The surface this binder covers is a largely hydrophobic stretch of helices and loops, with charged and polar side chains around its rim. It belongs to the periplasmic binding protein of an iron ABC transporter from Escherichia coli.

The target sequence: MSLTRRRFTQILASTLFLHHLPSFAQSVKFWASRTLPEAQNITRIVSAGAPADLLLLAVAPEKMVGFSSFDFARQALIPLPEHIRQFPRLGRLAGRASTLSLEGLMALHPDLVVDCGNTDETWISQARQVSEQTQIPWLLLNGKLEQSAEQLTTLGKTLGEEHRAAETSQSRQPLRW

The starting design, a 78-residue minibinder: EEDFDDFDDEEFERFMNIVYAIGQSNGLSPDQLKKRFKKLKKLSGDDKDAYAQNMFKFLIAALFGANPEKFKFILGVQ

Backbone model:
């Protein structure tokens, strides 16, 4: 009994400590490389995997260079906007079946890579290393958050509020500058 | 075979969390989402990639069609 209560207390204390340090995984909502471009200057985003494909499609499909994991070009029965249907499948950056090399990534000339995964020290260290090696800005979102659209909110803030308004708007008017 | 090893249980769970967030942001109730995903799981069996792809098609229809019931018919989930 006391060992279980002691382990629970230690887990809670570690969680509270991590909430005071923005880079630690359990409390960390995201990690970003040191320099992100201004939202207005982000026009070419590469998704690192299937969860990020969905997030980007929901927030900023016009900035996507393609899908990492999906190819809809030959699926005529799916009613997609044509520009999305024609998205190429670029391959995945992370995981055992990675099909997009770092050289392939650099050849796409992205302004930002978005990944949705874990935000522990190992994941952040790997993302930082690749971002520094390629000189590409990087956003790693925490895919373990299940109770809200915090990933959507963080991605929307990174890409600008006027971009979100333009994407969700049925209006043809551009956002005022 | 090439992409299936990367879709382990943890990545699938992260994918599902995003699916729920997008559905709720587009006015789909949790009950509507659970009912649709249960039906899609039956159609996919144990093929996690087919299940994820069908859910992606459903979410695309909800995001861009404004009428989820029409896309449910097209996707074969109703």
């Amino acid at each position: 009994m006391s060992l279980t209560r002691r382990r629970f207390t230690q887990i809670l204390a570690s969680t509270l400590f991590l909430h005071h340090l923005p880079s630690f995984a359990q409390s960390v909502k995201f990690w970003a490389s040191r320099t992100l471009p201004e939202a207005q200057n982000i026009t070419r985003i590469v998704s690192a995997g299937a969860p990020a494909d969905l997030l980007l499609l929901a927030v900023a499909p016009e900035k996507m260079v393609g899908f990492s994991s999906f190819d809809f070009a030959r699926q005529a029965l799916i009613p997609l906007p044509e520009h999305i249907r024609q998205f190429p499948r670029l391959g995945r950056l992370a995981g055992r079946a990675s099909t997009l090399s770092l050289e392939g990534l650099m050849a796409l000339h992205p302004d930002l890579v978005v990944d949705c995964g874990n935000t522990d020290e190992t994941w952040i260290s790997q993302a930082r290393q690749v971002s520094e090696q390629t000189q590409i800005p990087w956003l790693l979102l925490n895919g373990k958050l299940e109770q809200s659209a915090e990933q959507l909110t963080t991605l929307g803030k990174t890409l600008g509020e006027e971009h979100r308004a333009a994407e969700t708007s049925q209006s043809r008017q551009p956002l005022r500058w | 075979e090439e992409d299936f090893d990367d879709f382990d249980d943890e990545e699938f769970e992260r994918f599902m969390n995003i699916v729920y967030a997008i559905g709720q942001s587009n006015g789909l109730s949790p009950d509507q989402l659970k009912k649709r995903f249960k039906k899609l799981k039956k159609l996919s069996g144990d093929d996690k990639d087919a299940y994820a792809q069908n859910m992606f098609k459903f979410l695309i229809a909800a995001l861009f069609g404004a009428n989820p019931e029409k896309f449910k018919f097209i996707l074969g989930v109703q």

None of these binders has been made or assayed, so structures and outcomes alike are computed. Each step changes the baseline, meaning the best design so far. Changed residues are always the binder's, and the residues they touch are the target's.

Step 1 is E11R+F64L. E11, in helix 1, rests on P51 and forms a salt bridge with R92; F64, in helix 3, lies against P81 and I84. With these changes, predicted affinity is lower. The variant cannot be placed reliably, but repulsion from target R92 and a smaller hydrophobic side chain at 64 are both plausible costs.

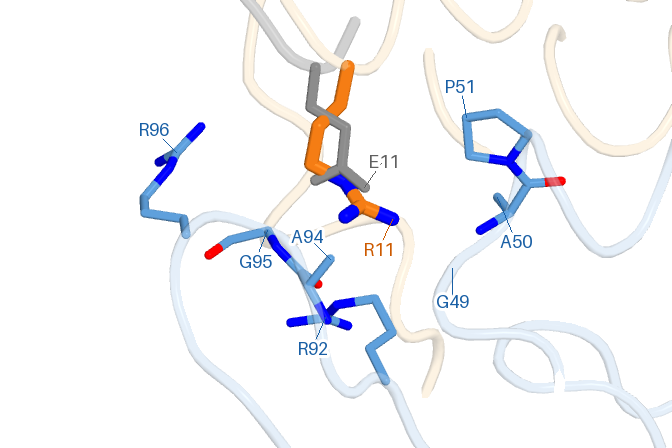
E11R near target P51 and R92, with the old side chain gray, the new one orange and target residues blue. Dashes in these pictures mark polar contacts in a single prediction; only those that persist from model to model count as bonds in the text.

Step 2 is F15P+I18V+F64D. F15 covers A50, P51, L54 and F70; I18 meets L54, L55, C116 and Q151; F64 touches P81 and I84. The set is predicted to underperform the baseline. No dependable pose emerges. Proline may disrupt helix 1, while valine shortens a hydrophobic side chain and aspartate brings charge to a nonpolar patch.

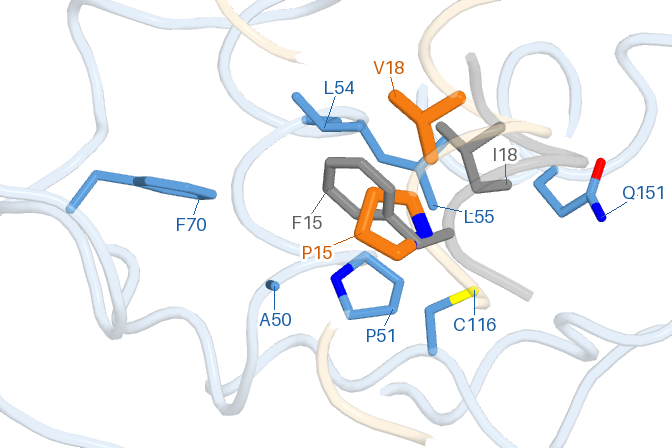
F15P and I18V, laid onto the earlier pose, near target P51, L54 and L55.

Step 3, A21W, replaces a helix 1 alanine that grazes S148 and A149. The change reduces predicted binding. The new contacts are uncertain, but tryptophan may be too large for the space.

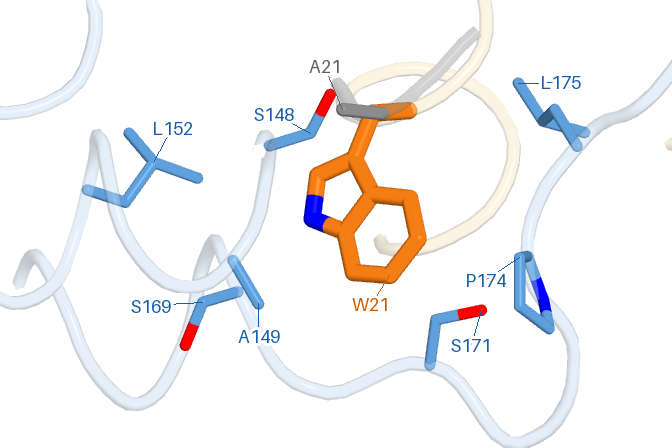
A21W near target S148, A149 and L152.

Step 4 is F56M. In helix 3, F56 sits among L54, L57, F67, F70 and F72. Once methionine is in place, computed affinity is higher, and this becomes the baseline. M56 keeps L54, F70 and F72, while binder L63 loses target L57. Lost contacts do not explain a gain; perhaps the flexible chain fits more easily than a rigid ring.

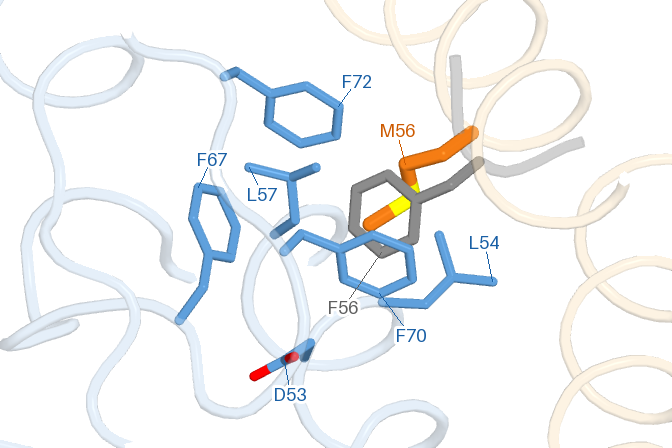
F56M among target L54, L57, F67, F70 and F72.

Step 5 is F7W+F15Q+P68Y. Loop residue F7 rests on A50, F15 covers A50, P51, L54 and F70, and P68 in helix 4 skims W177. The set falls far below the baseline in predicted binding, with no trustworthy pose. Polar glutamine in a hydrophobic patch is a likely cause, though the two enlarged side chains may contribute.

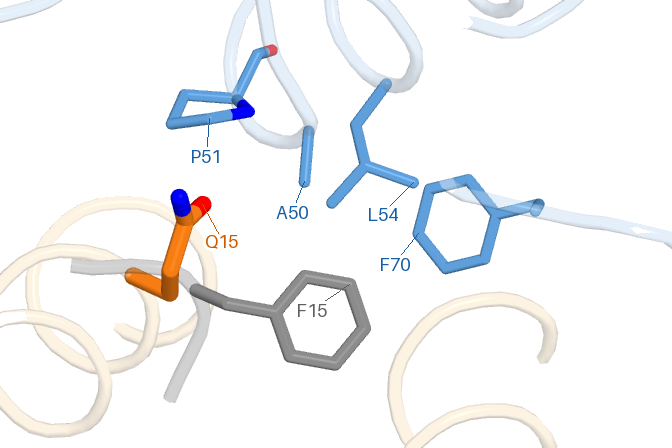
F15Q beside target A50, P51, L54 and F70.

Step 6 is D8N+L59P+F64L. Loop residue D8 brushes R96, L59 leans on L54, and F64 now contacts L57, P61, L80 and P81. These changes sharply reduce predicted binding and leave the placement unresolved. Proline lacks a backbone amide hydrogen and may distort helix 3, although its effect is not isolated.

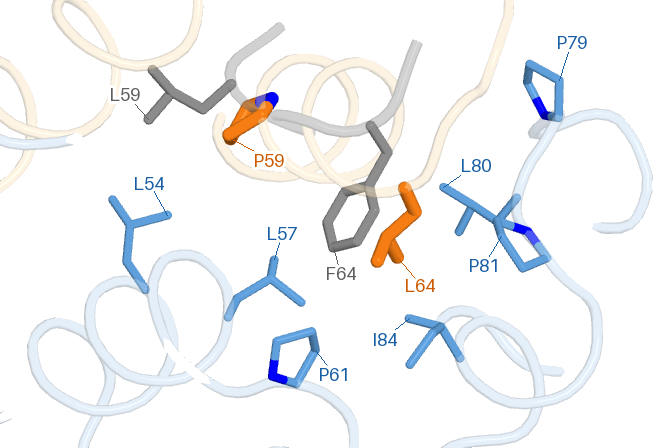
L59P and F64L near target L54, L57, L80 and P81.

Step 7 is R14E+M56E+L59N. R14, in helix 1, lies along P51, G117 and G143; M56 touches L54, F70 and F72; L59 meets L54. With all three changed, expected affinity is lower.

The binder shifts. E14 contacts G117 and G143, and both it and binder E10 form salt bridges with target K144. However, E56 keeps only F70, N59 has no lasting partner, and binder L63 and F64 lose A58 and P61, respectively. Charge in the hydrophobic site at 56 probably costs more than the salt bridges return.

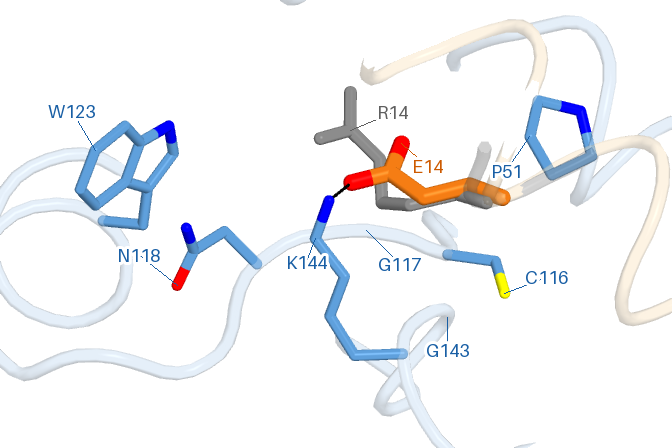
R14E near target G117, G143 and K144.

Step 8 is R14S+N26K+I74V. R14 contacts P51, G117 and G143; N26, further along helix 1, just reaches T168 and R172; I74 in helix 4 has no stable contact. The set is predicted to outperform the baseline and is carried forward.

In a shifted pose, S14 keeps P51 and G143, V74 brushes I78, and binder L63 regains L57. K26 lies near the like charge of target R172, which should not help. The small serine may let helix 1 settle better, but the three changes cannot be separated.

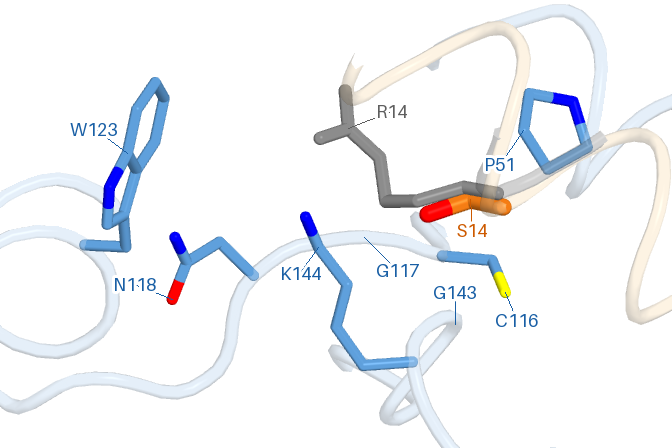
R14S near target P51, G117 and G143.

Step 9 is E11F+I18M. E11 touches P51, pairs with R92 and hydrogen-bonds to the backbone of A50; I18 contacts L54, L55, C116 and Q151. The pair weakens modelled binding. The pose moves, F11 only grazes P51, and M18 trades L54 for P51 and G143. Phenylalanine cannot replace either polar interaction of glutamate, which likely accounts for some of the loss.

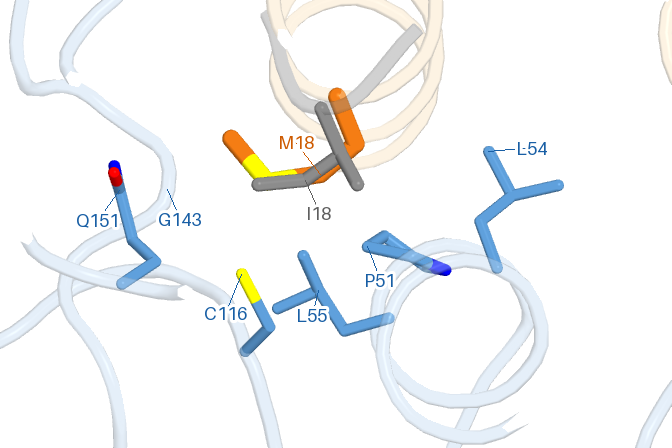
I18M among target P51, L54, L55 and C116.

Step 10 is S14M+Q32E. S14 touches P51 and G143, whereas Q32 in helix 2 has no consistent partner. Once both changes are in, predicted affinity drops. M14 contacts G117 and G143 as the binder shifts. Binder I18 gains P51 and M56 gains L57, but binder E13 loses its salt bridge to K144, and N17 its hydrogen bond to the G143 backbone. Added bulk at 14 may displace these polar neighbours.

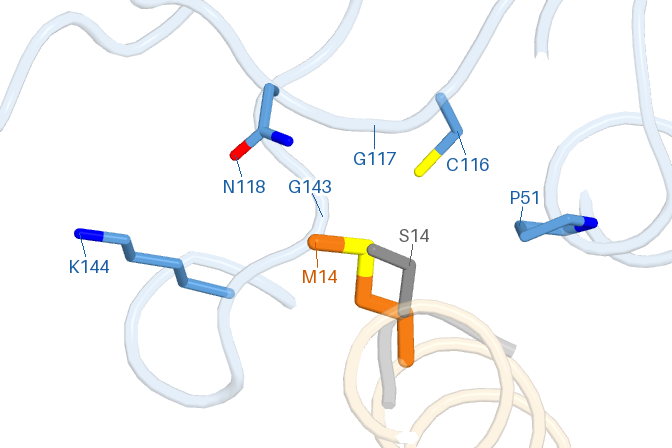
S14M near target G117, G143 and K144.

Step 11 is G27N+A61K+P68F. A61 in helix 3 lightly touches P79, while loop residue G27 and P68 make no steady contact. The set trails the baseline in computed binding. In the altered pose, N27 skims S171, K61 still grazes P79, and F68 finds no partner. Binder N17 exchanges E146 for K144 and L145, and the salt bridge from binder E13 to K144 disappears. These contacts single out no clear cause.

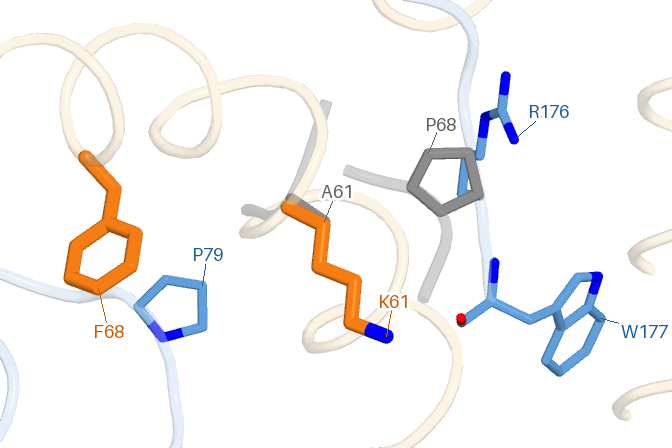
A61K and P68F near target P79, R176 and W177, with the old binder laid onto the new pose.

Step 12, D6S, changes a loop residue that makes a backbone hydrogen bond to R92. It leaves predicted binding about as it was, and the baseline keeps D6. Serine preserves the bond, presumably because it does not depend on the side chain. A few added contacts, including a salt bridge from binder D5 to R92, bring no clear benefit.

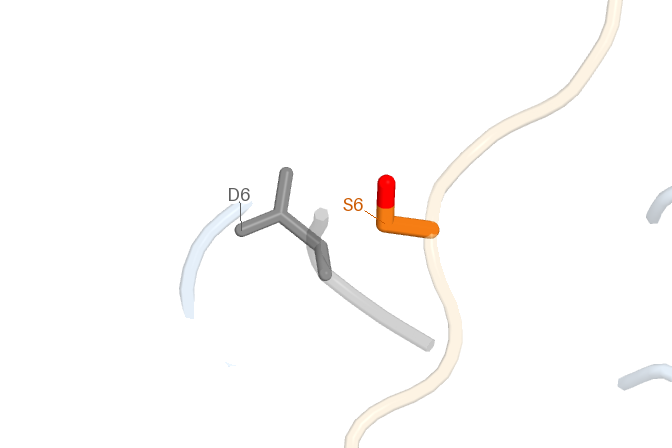
D6S, with the old binder laid onto the new pose and no target residue close enough to draw.

Step 13 is S25L+N67S. S25 in helix 1 makes glancing contact with L152, E167, T168 and S169; loop residue N67 has no regular partner. With this pair, predicted affinity is higher, and both changes join the baseline. The pose adjusts, L25 nestles against A149, L152 and S169, and binder K26 hydrogen-bonds to S171. S67 remains unengaged, so leucine filling spare room is the likelier explanation, though it is not tested alone.

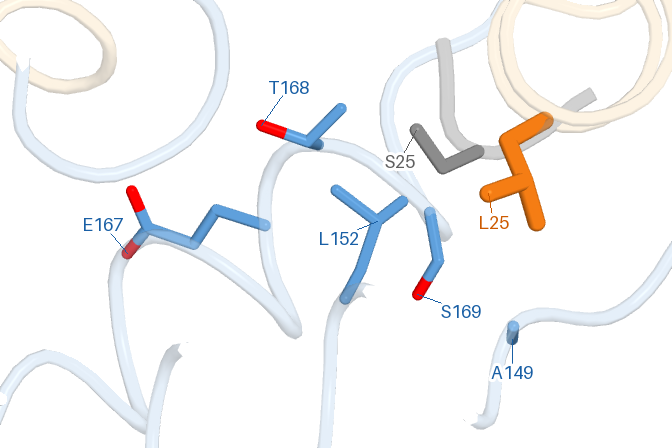
S25L beside target A149, L152 and S169.

Step 14 is F7Y+F64E. At this point F7 rests on A50 and S69, and F64 on L57 and L80. The pair is predicted to underperform the baseline. As the binder moves, Y7 meets G95 instead and E64 only brushes P79. Giving up both sets of largely nonpolar contacts probably explains the decline.

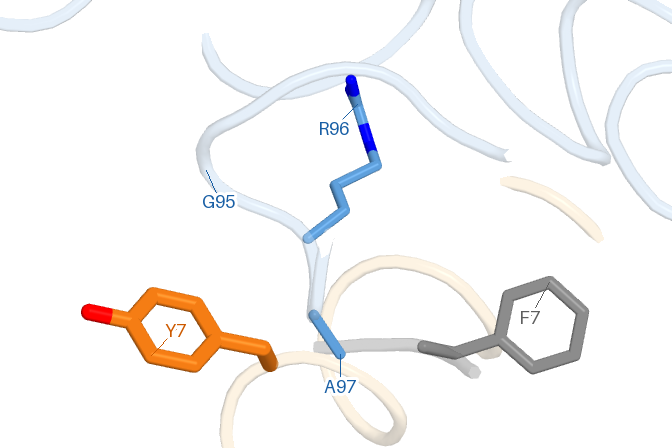
F7Y near target G95, R96 and A97, with the old binder laid onto the new pose.

Step 15 is L59D+L75Y+G76K. L59 touches L54, while L75 in helix 4 and G76 in the following loop have no persistent contacts. The changes boost predicted binding and are kept.

None of the new side chains holds a steady contact, so the gain has no direct explanation. The pose shifts: binder N17 and Y20 gain L145 and I22 gains A58, while binder E10, I18 and L25 lose the K144 salt bridge, Q151 and A149, respectively. Leucine at 59 appears dispensable here, suggesting that its removal alone does not explain steps 6 and 7.

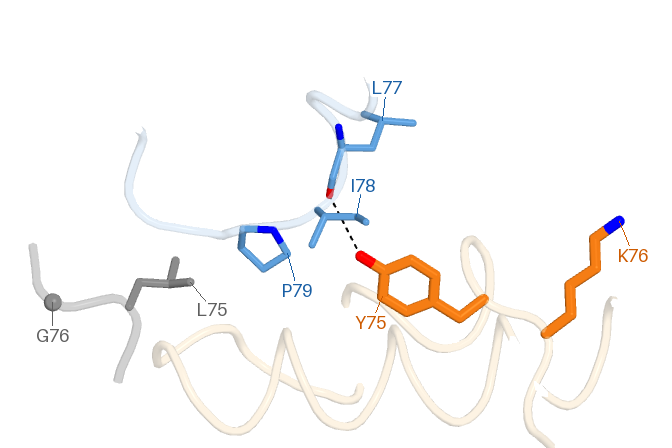
L75Y and G76K near target L77, I78 and P79, with the old binder laid onto the new pose.

The best design overall carries R14S+S25L+N26K+F56M+L59D+N67S+I74V+L75Y+G76K. It is predicted to bind far better than the start, and its interface is modelled with confidence.

Its sequence: EEDFDDFDDEEFESFMNIVYAIGQLKGLSPDQLKKRFKKLKKLSGDDKDAYAQNMMKFDIAALFGASPEKFKFVYKVQ

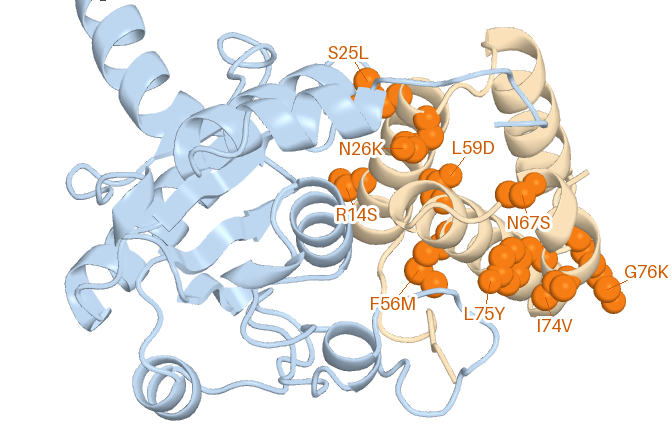
The whole final complex, with the target pale blue, the binder pale orange and side chains that differ from the start as orange spheres.

Against this target, the predictions favor a hydrophobic face built from helices 1 and 3. Binder F15, I18 and I22 cover the patch around target P51, L54 and L55, flanked by F7 on A50 and L25 on L152. Binder M56, I60 and F64 extend that face over target L57, F70, F72 and L80. Methionine is preferred to phenylalanine at 56. Every variant that replaces F15 or F64 fares worse, though always alongside other changes.

At the rim, the favored designs keep an acidic side chain at binder position 11 for target R92, and an asparagine at 17 for the backbone of target G143. Small residues appear to suit binder positions 14 and 21, while 59 can accept aspartate. The predictions argue against tryptophan at 21 and, less directly, against proline within the interface helices, loss of the acid at 11, and polar or charged side chains at 15, 56 and 64.